Antibody Fv design against a DUF503 domain-containing protein

The target is a DUF503 domain-containing protein from a Syntrophomonadaceae bacterium.

Target sequence: MFVAYGKAEIYLPYSQSLKDKRMLVKGVIDRLRKRFSISVAEIDCHELRQRSIIGFSLVSHQNRDLENFLHVIEETLYFYSDQMEITSFHYEINDVFTP

Starting Fv, numbered sequentially along each chain: VH: DVQLQESGPSLVKPSQTLSLTCSVTGDSVTVQVLSWIRKFPGNRLEYMGYVLSTGYTYYNPSLKSRISITRDTSKNQYYLDLNSVTTEDTATYYCANNFLRYWGQGTLVTVSA VL: DIVLTQSPATLSVTPGNSVSLSCRASQSISNSLHWYQQKSHESPRLLIKAASNLESGIPSRFSGSGSGTDFTLSINSVETEDFGMYFCQQNYERLLTFGGGTKLEIK

All structures and changes in binding described here are predicted, not measured.

The first trial combines heavy-chain V31T, S53A and F99Q. V31 in CDR-H1 has no stable contact, S53 in CDR-H2 hydrogen-bonds to target E74, and F99 in CDR-H3 rests against target Y78 and F79. When these mutations are introduced, the predicted complex is tighter, and the variant becomes the template, the design on which further mutations are made. T31 grazes the target's T87–F89 strand, A53 keeps the backbone bond to E74 and meets F89, and Q99 lies against E85. Closer contact with the strands may help, but no one mutation can be credited.

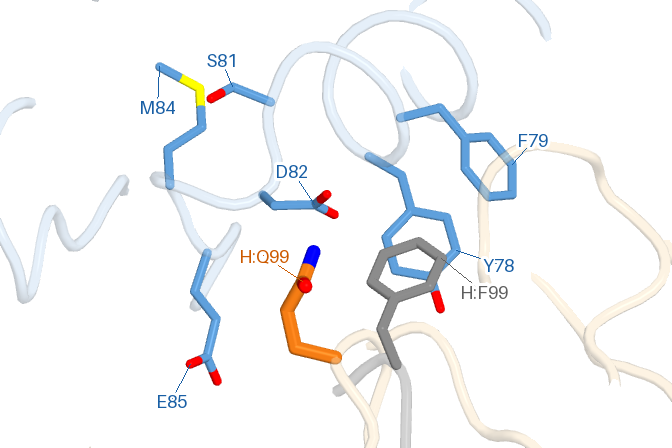
Heavy-chain F99Q near target Y78, F79 and E85, with the old side chain gray, the new one orange and target residues blue. These views use one predicted model apiece and draw its polar contacts as dashes; a bond that most other predictions lack is treated as absent in the text.

The next trial makes heavy-chain S35T and R101W with light-chain S32D. S35 in CDR-H1 grazes target Y78, R101 in CDR-H3 forms a salt bridge with target E85, and S32 in CDR-L1 brushes target D82. Given these mutations, the variant is expected to fall short of the template in binding. T35 loses contact, W101 lies against target Y11, P13, M84 and E85, and D32 sits close to D82. The lost salt bridge and the repulsion between aspartates are both plausible causes.

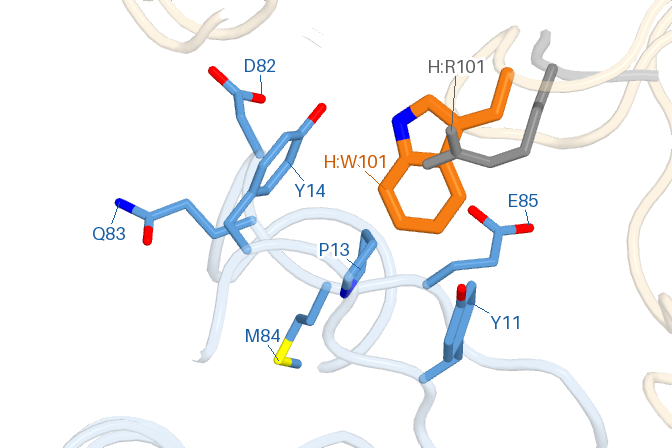
Heavy-chain R101W near target Y11, P13, M84 and E85.

Heavy-chain Y50K is tried with light-chain K49Y and R94H. Y50 in CDR-H2 hydrogen-bonds to target E75 and touches F79, framework K49 lies against target Y14, and R94 in CDR-L3 forms a salt bridge with E75. This form of the binder is predicted to grip the target far less tightly and is dropped. It cannot be placed reliably on the target, so no contacts explain the loss, though changing both partners of E75 at once may contribute.

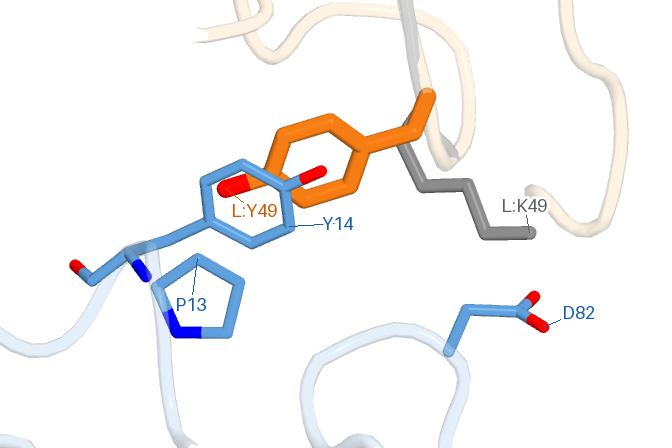
Light-chain K49Y, overlaid on the template's pose, near target P13, Y14 and D82.

Heavy-chain Q32N shortens a CDR-H1 side chain that only skims target T87. With Q32N, predicted affinity stays about where it was, and the template is unchanged. N32 hydrogen-bonds to the backbone of target I86, T87 and F89 and touches S88. These bonds may simply replace those the amide would make with water.

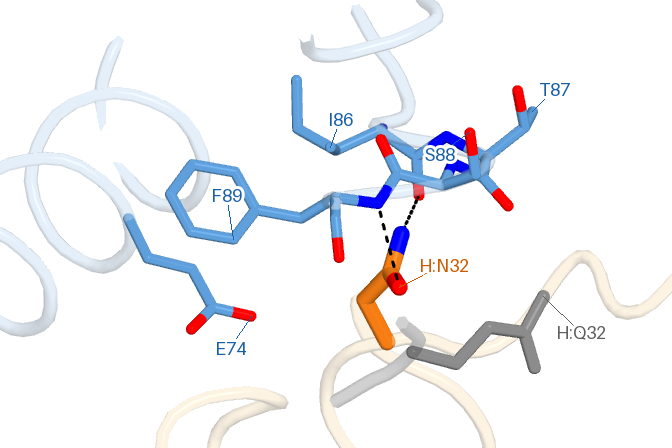
Heavy-chain Q32N beside target I86, T87, S88 and F89.

Heavy-chain V33A trims a CDR-H1 residue that leans on Y78 in the target's helix. When V33A is introduced, the modelled complex is tighter, and this becomes the template. A33 still touches Y78 and adds a backbone hydrogen bond to it, while heavy-chain L52 gains contact with Y78 and loses target H71. The smaller side chain probably lets the tyrosine settle closer to the loop.

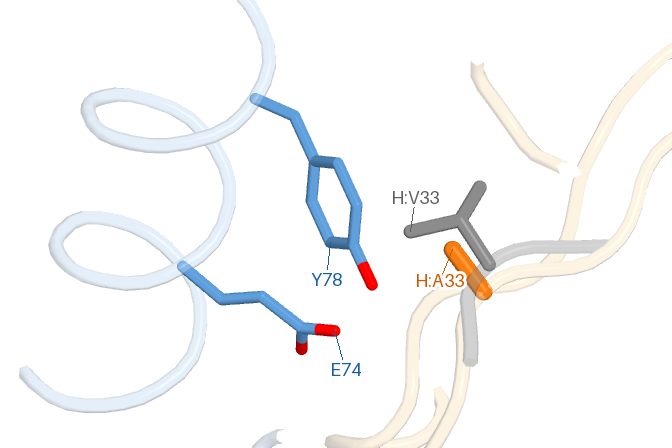
Heavy-chain V33A near target E74 and Y78.

Heavy-chain Q32N returns alongside heavy-chain N98M and R101K. Q32 skims target Y78 and T87, N98 in CDR-H3 touches Y78, and R101 bonds to target Y14 and E85. Given all three, the variant is expected to roughly equal the template, which stays. N32 only grazes the strand, M98 reaches both Y78 and F79, and K101 keeps the E85 salt bridge without the Y14 bond. Heavy-chain N97 and Q99 also lose hydrogen bonds, so gains and losses may cancel.

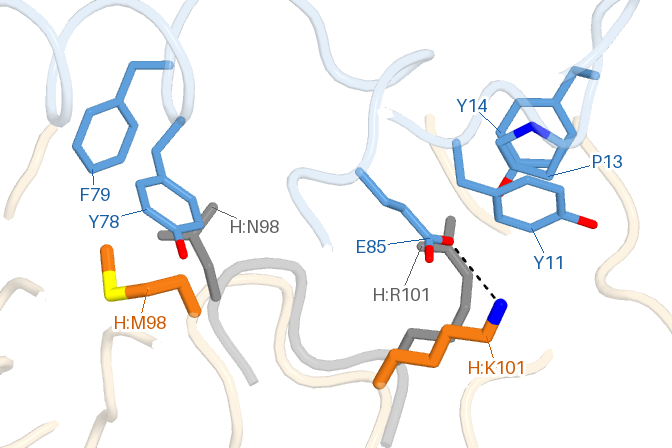
Heavy-chain R101K and N98M near target Y14, Y78, F79 and E85.

Another trial joins heavy-chain T30A and Q32N with light-chain N91S. T30 in CDR-H1 has no lasting contact, Q32 skims target Y78 and T87, and N91 in CDR-L3 hydrogen-bonds to target D82. This form is predicted to grip the target more tightly and becomes the template. A30 grazes target F89, N32 lightly meets Y78 and I86–S88, and S91 keeps the D82 bond, which light-chain S32 now joins. Better pairing with the aspartate may help, but the mutations' shares cannot be separated.

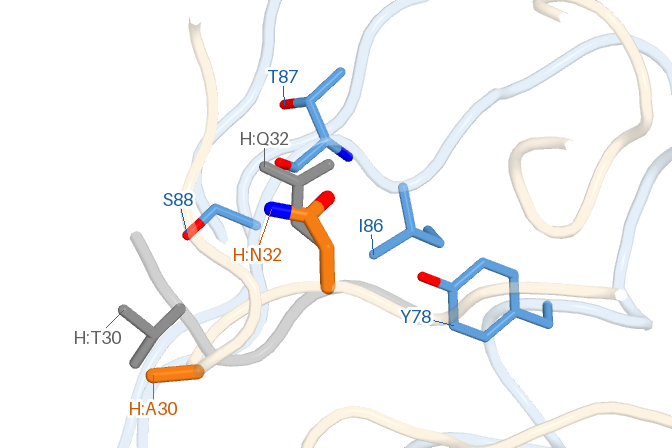
Heavy-chain Q32N and T30A near target Y78, I86, T87 and S88.

Light-chain S30G removes a CDR-L1 side chain with no stable target contact. With S30G, computed affinity is essentially unchanged, and the mutation is not kept. G30 makes no contact either, as fits a position outside the interface.

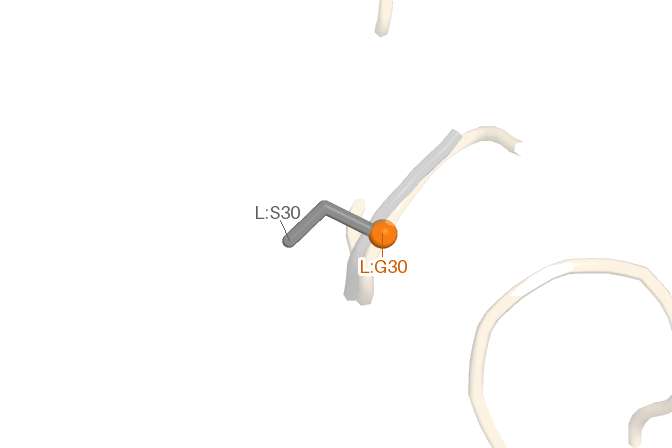
Light-chain S30G, with no target residue close enough to show.

Light-chain K49R changes the framework lysine that now lies against target Y14 and D82. When K49R is introduced, the predicted complex is about as tight, and the template stays. R49 keeps the Y14 contact and forms a salt bridge and a backbone hydrogen bond with D82. Heavy-chain R101 loses its bond to Y14, which may offset the gain.

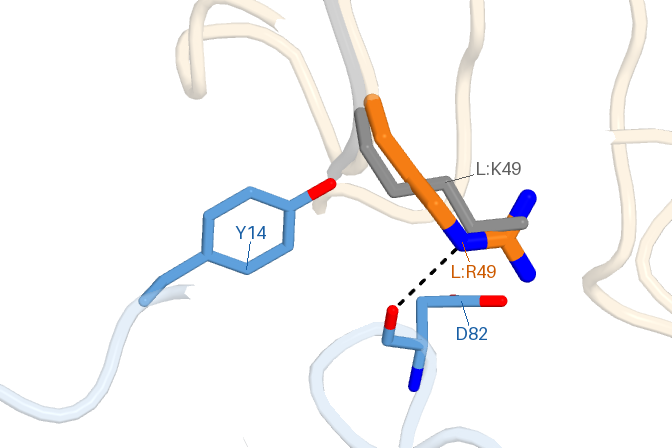
Light-chain K49R near target Y14 and D82.

Light-chain S91T adds a methyl group to the serine that bonds to target D82. Given S91T, the variant is expected to match the template, and serine is retained. T91 makes the same bond, suggesting that either hydroxyl serves, although heavy-chain R101 again lets go of target Y14.

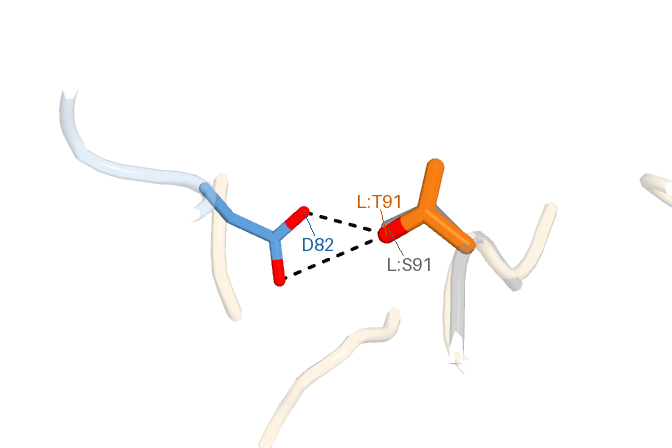
Light-chain S91T beside target D82.

Heavy-chain N32G and T54V are tried with light-chain E93F. N32 lightly touches target Y78 and I86–S88, and E93 in CDR-L3 has no stable contact. T54 in CDR-H2 nestles among target L70, H71, F89 and Y91, bonding to E74 through both backbone and hydroxyl. This form is predicted to grip about as tightly and is not adopted. G32 and F93 make no lasting contact, while the similarly shaped V54 keeps the packing and the backbone bond. Shape seems to matter more here than the hydroxyl.

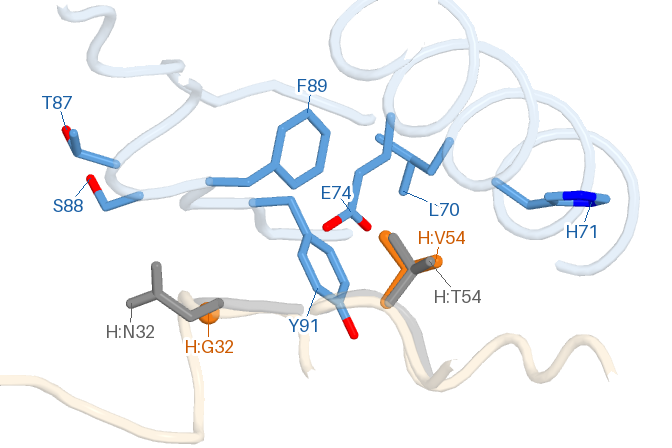
Heavy-chain T54V and N32G near target L70, H71, E74, T87, F89 and Y91.

Heavy-chain N97V comes with light-chain H34V and E93N. N97 in CDR-H3 hydrogen-bonds to target E85, H34 in CDR-L1 lies against target D82, and E93 makes no steady contact. With these mutations, predicted affinity falls, and the template stays. V97 and N93 have no stable contact, V34 only brushes D82, and light-chain S32 loses its D82 bond. Replacing polar partners of two carboxylates with valine is the likely cost.

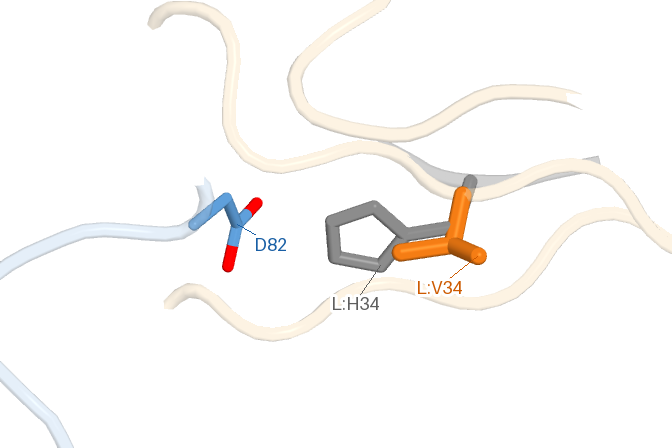
Light-chain H34V beside target D82.

Heavy-chain N98M is next tried alone, replacing the asparagine that touches target Y78. When N98M is introduced, the predicted complex is tighter, and the variant becomes the template. M98 spans Y78 and F79, and its flexible, nonpolar side chain probably suits these rings better than an amide. The accompanying mutations or the different template may have masked this benefit earlier.

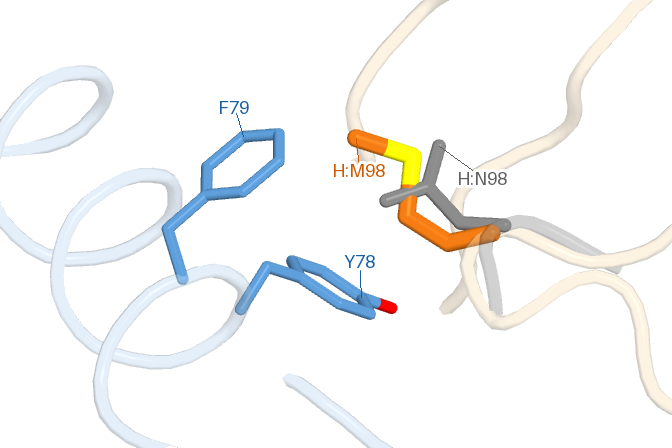
Heavy-chain N98M against target Y78 and F79.

Heavy-chain A53G and Y56T are combined with light-chain S91E. In CDR-H2, A53 touches target F89 and bonds to E74 through its backbone, and Y56 rests on target H71, while S91 bonds to target D82. Given these mutations, the variant is expected to fall far short of the template and is discarded. No dependable complex emerges, so the cause is uncertain, but a glutamate could repel D82, and the smaller CDR-H2 residues could give up packing.

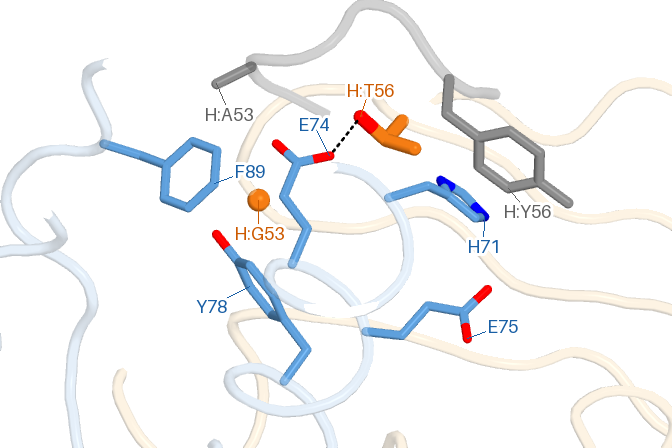
Heavy-chain Y56T and A53G near target H71, E74 and F89.

Heavy-chain Y50R replaces the tyrosine that bonds to target E75 and touches F79. The Y50R form is predicted to grip about as tightly, so tyrosine stays. R50 forms a salt bridge with E75 and still touches F79. Heavy-chain A33 loses its bond to target Y78 and light-chain R94 leaves F79, perhaps cancelling any gain.

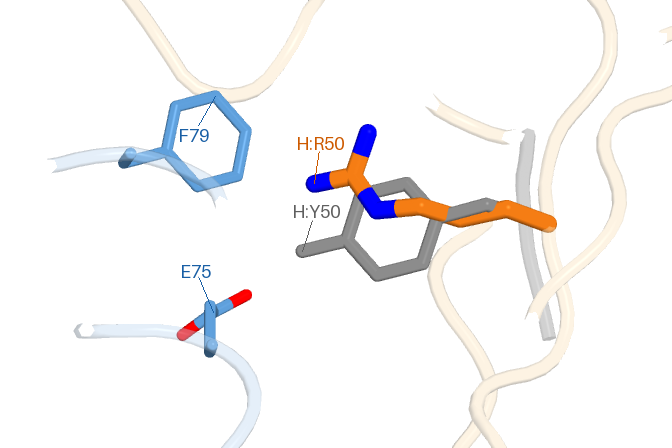
Heavy-chain Y50R near target E75 and F79.

Heavy-chain R101K, on its own, changes the arginine that bonds to target Y14 and E85. With R101K, predicted affinity stays about level, and the template stands. K101 keeps the salt bridge but not the Y14 bond, and heavy-chain N97 loses its bond to E85. The positive charge appears to be the important feature.

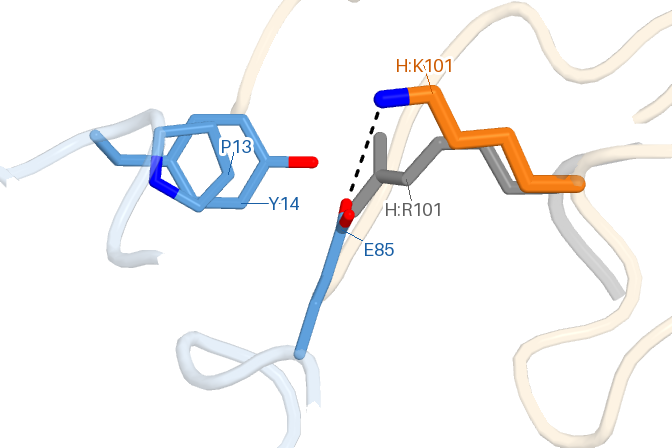
Heavy-chain R101K near target P13, Y14 and E85.

The best design carries heavy-chain T30A, V31T, Q32N, V33A, S53A, N98M and F99Q with light-chain N91S. It is predicted to bind far better than the starting Fv, in a confidently modelled complex where heavy-chain T31 forms a backbone-to-backbone hydrogen bond with target F89.

Final sequence: VH: DVQLQESGPSLVKPSQTLSLTCSVTGDSVATNALSWIRKFPGNRLEYMGYVLATGYTYYNPSLKSRISITRDTSKNQYYLDLNSVTTEDTATYYCANMQLRYWGQGTLVTVSA VL: DIVLTQSPATLSVTPGNSVSLSCRASQSISNSLHWYQQKSHESPRLLIKAASNLESGIPSRFSGSGSGTDFTLSINSVETEDFGMYFCQQSYERLLTFGGGTKLEIK

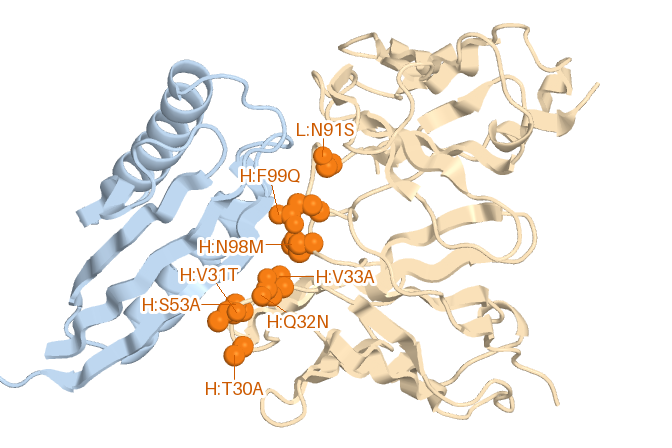
The whole final complex, with the target pale blue, the binder pale orange and side chains that differ from the start as orange spheres.

At target Y78 and F79, the predictions favor a small residue at heavy-chain 33 and a flexible nonpolar one at heavy-chain 98, the two gains traced to single mutations. Around target L70, H71, E74 and F89, they favor keeping the CDR-H2 backbone bonds and packing, with threonine or valine at heavy-chain 54.

The target's acidic residues are best met by donors and positive charges. For E75 these are tyrosine or arginine at heavy-chain 50 and arginine at light-chain 94, and for E85, asparagine at heavy-chain 97 and arginine or lysine at heavy-chain 101. D82 suits light-chain S32, H34 and a hydroxyl at 91, with lysine or arginine at light-chain 49 also covering target Y14. Acidic residues near D82 and nonpolar replacements for the partners of D82 and E85 are best avoided, though that evidence comes from combined mutations. An extra hydrogen bond or salt bridge does not by itself ensure better predicted binding.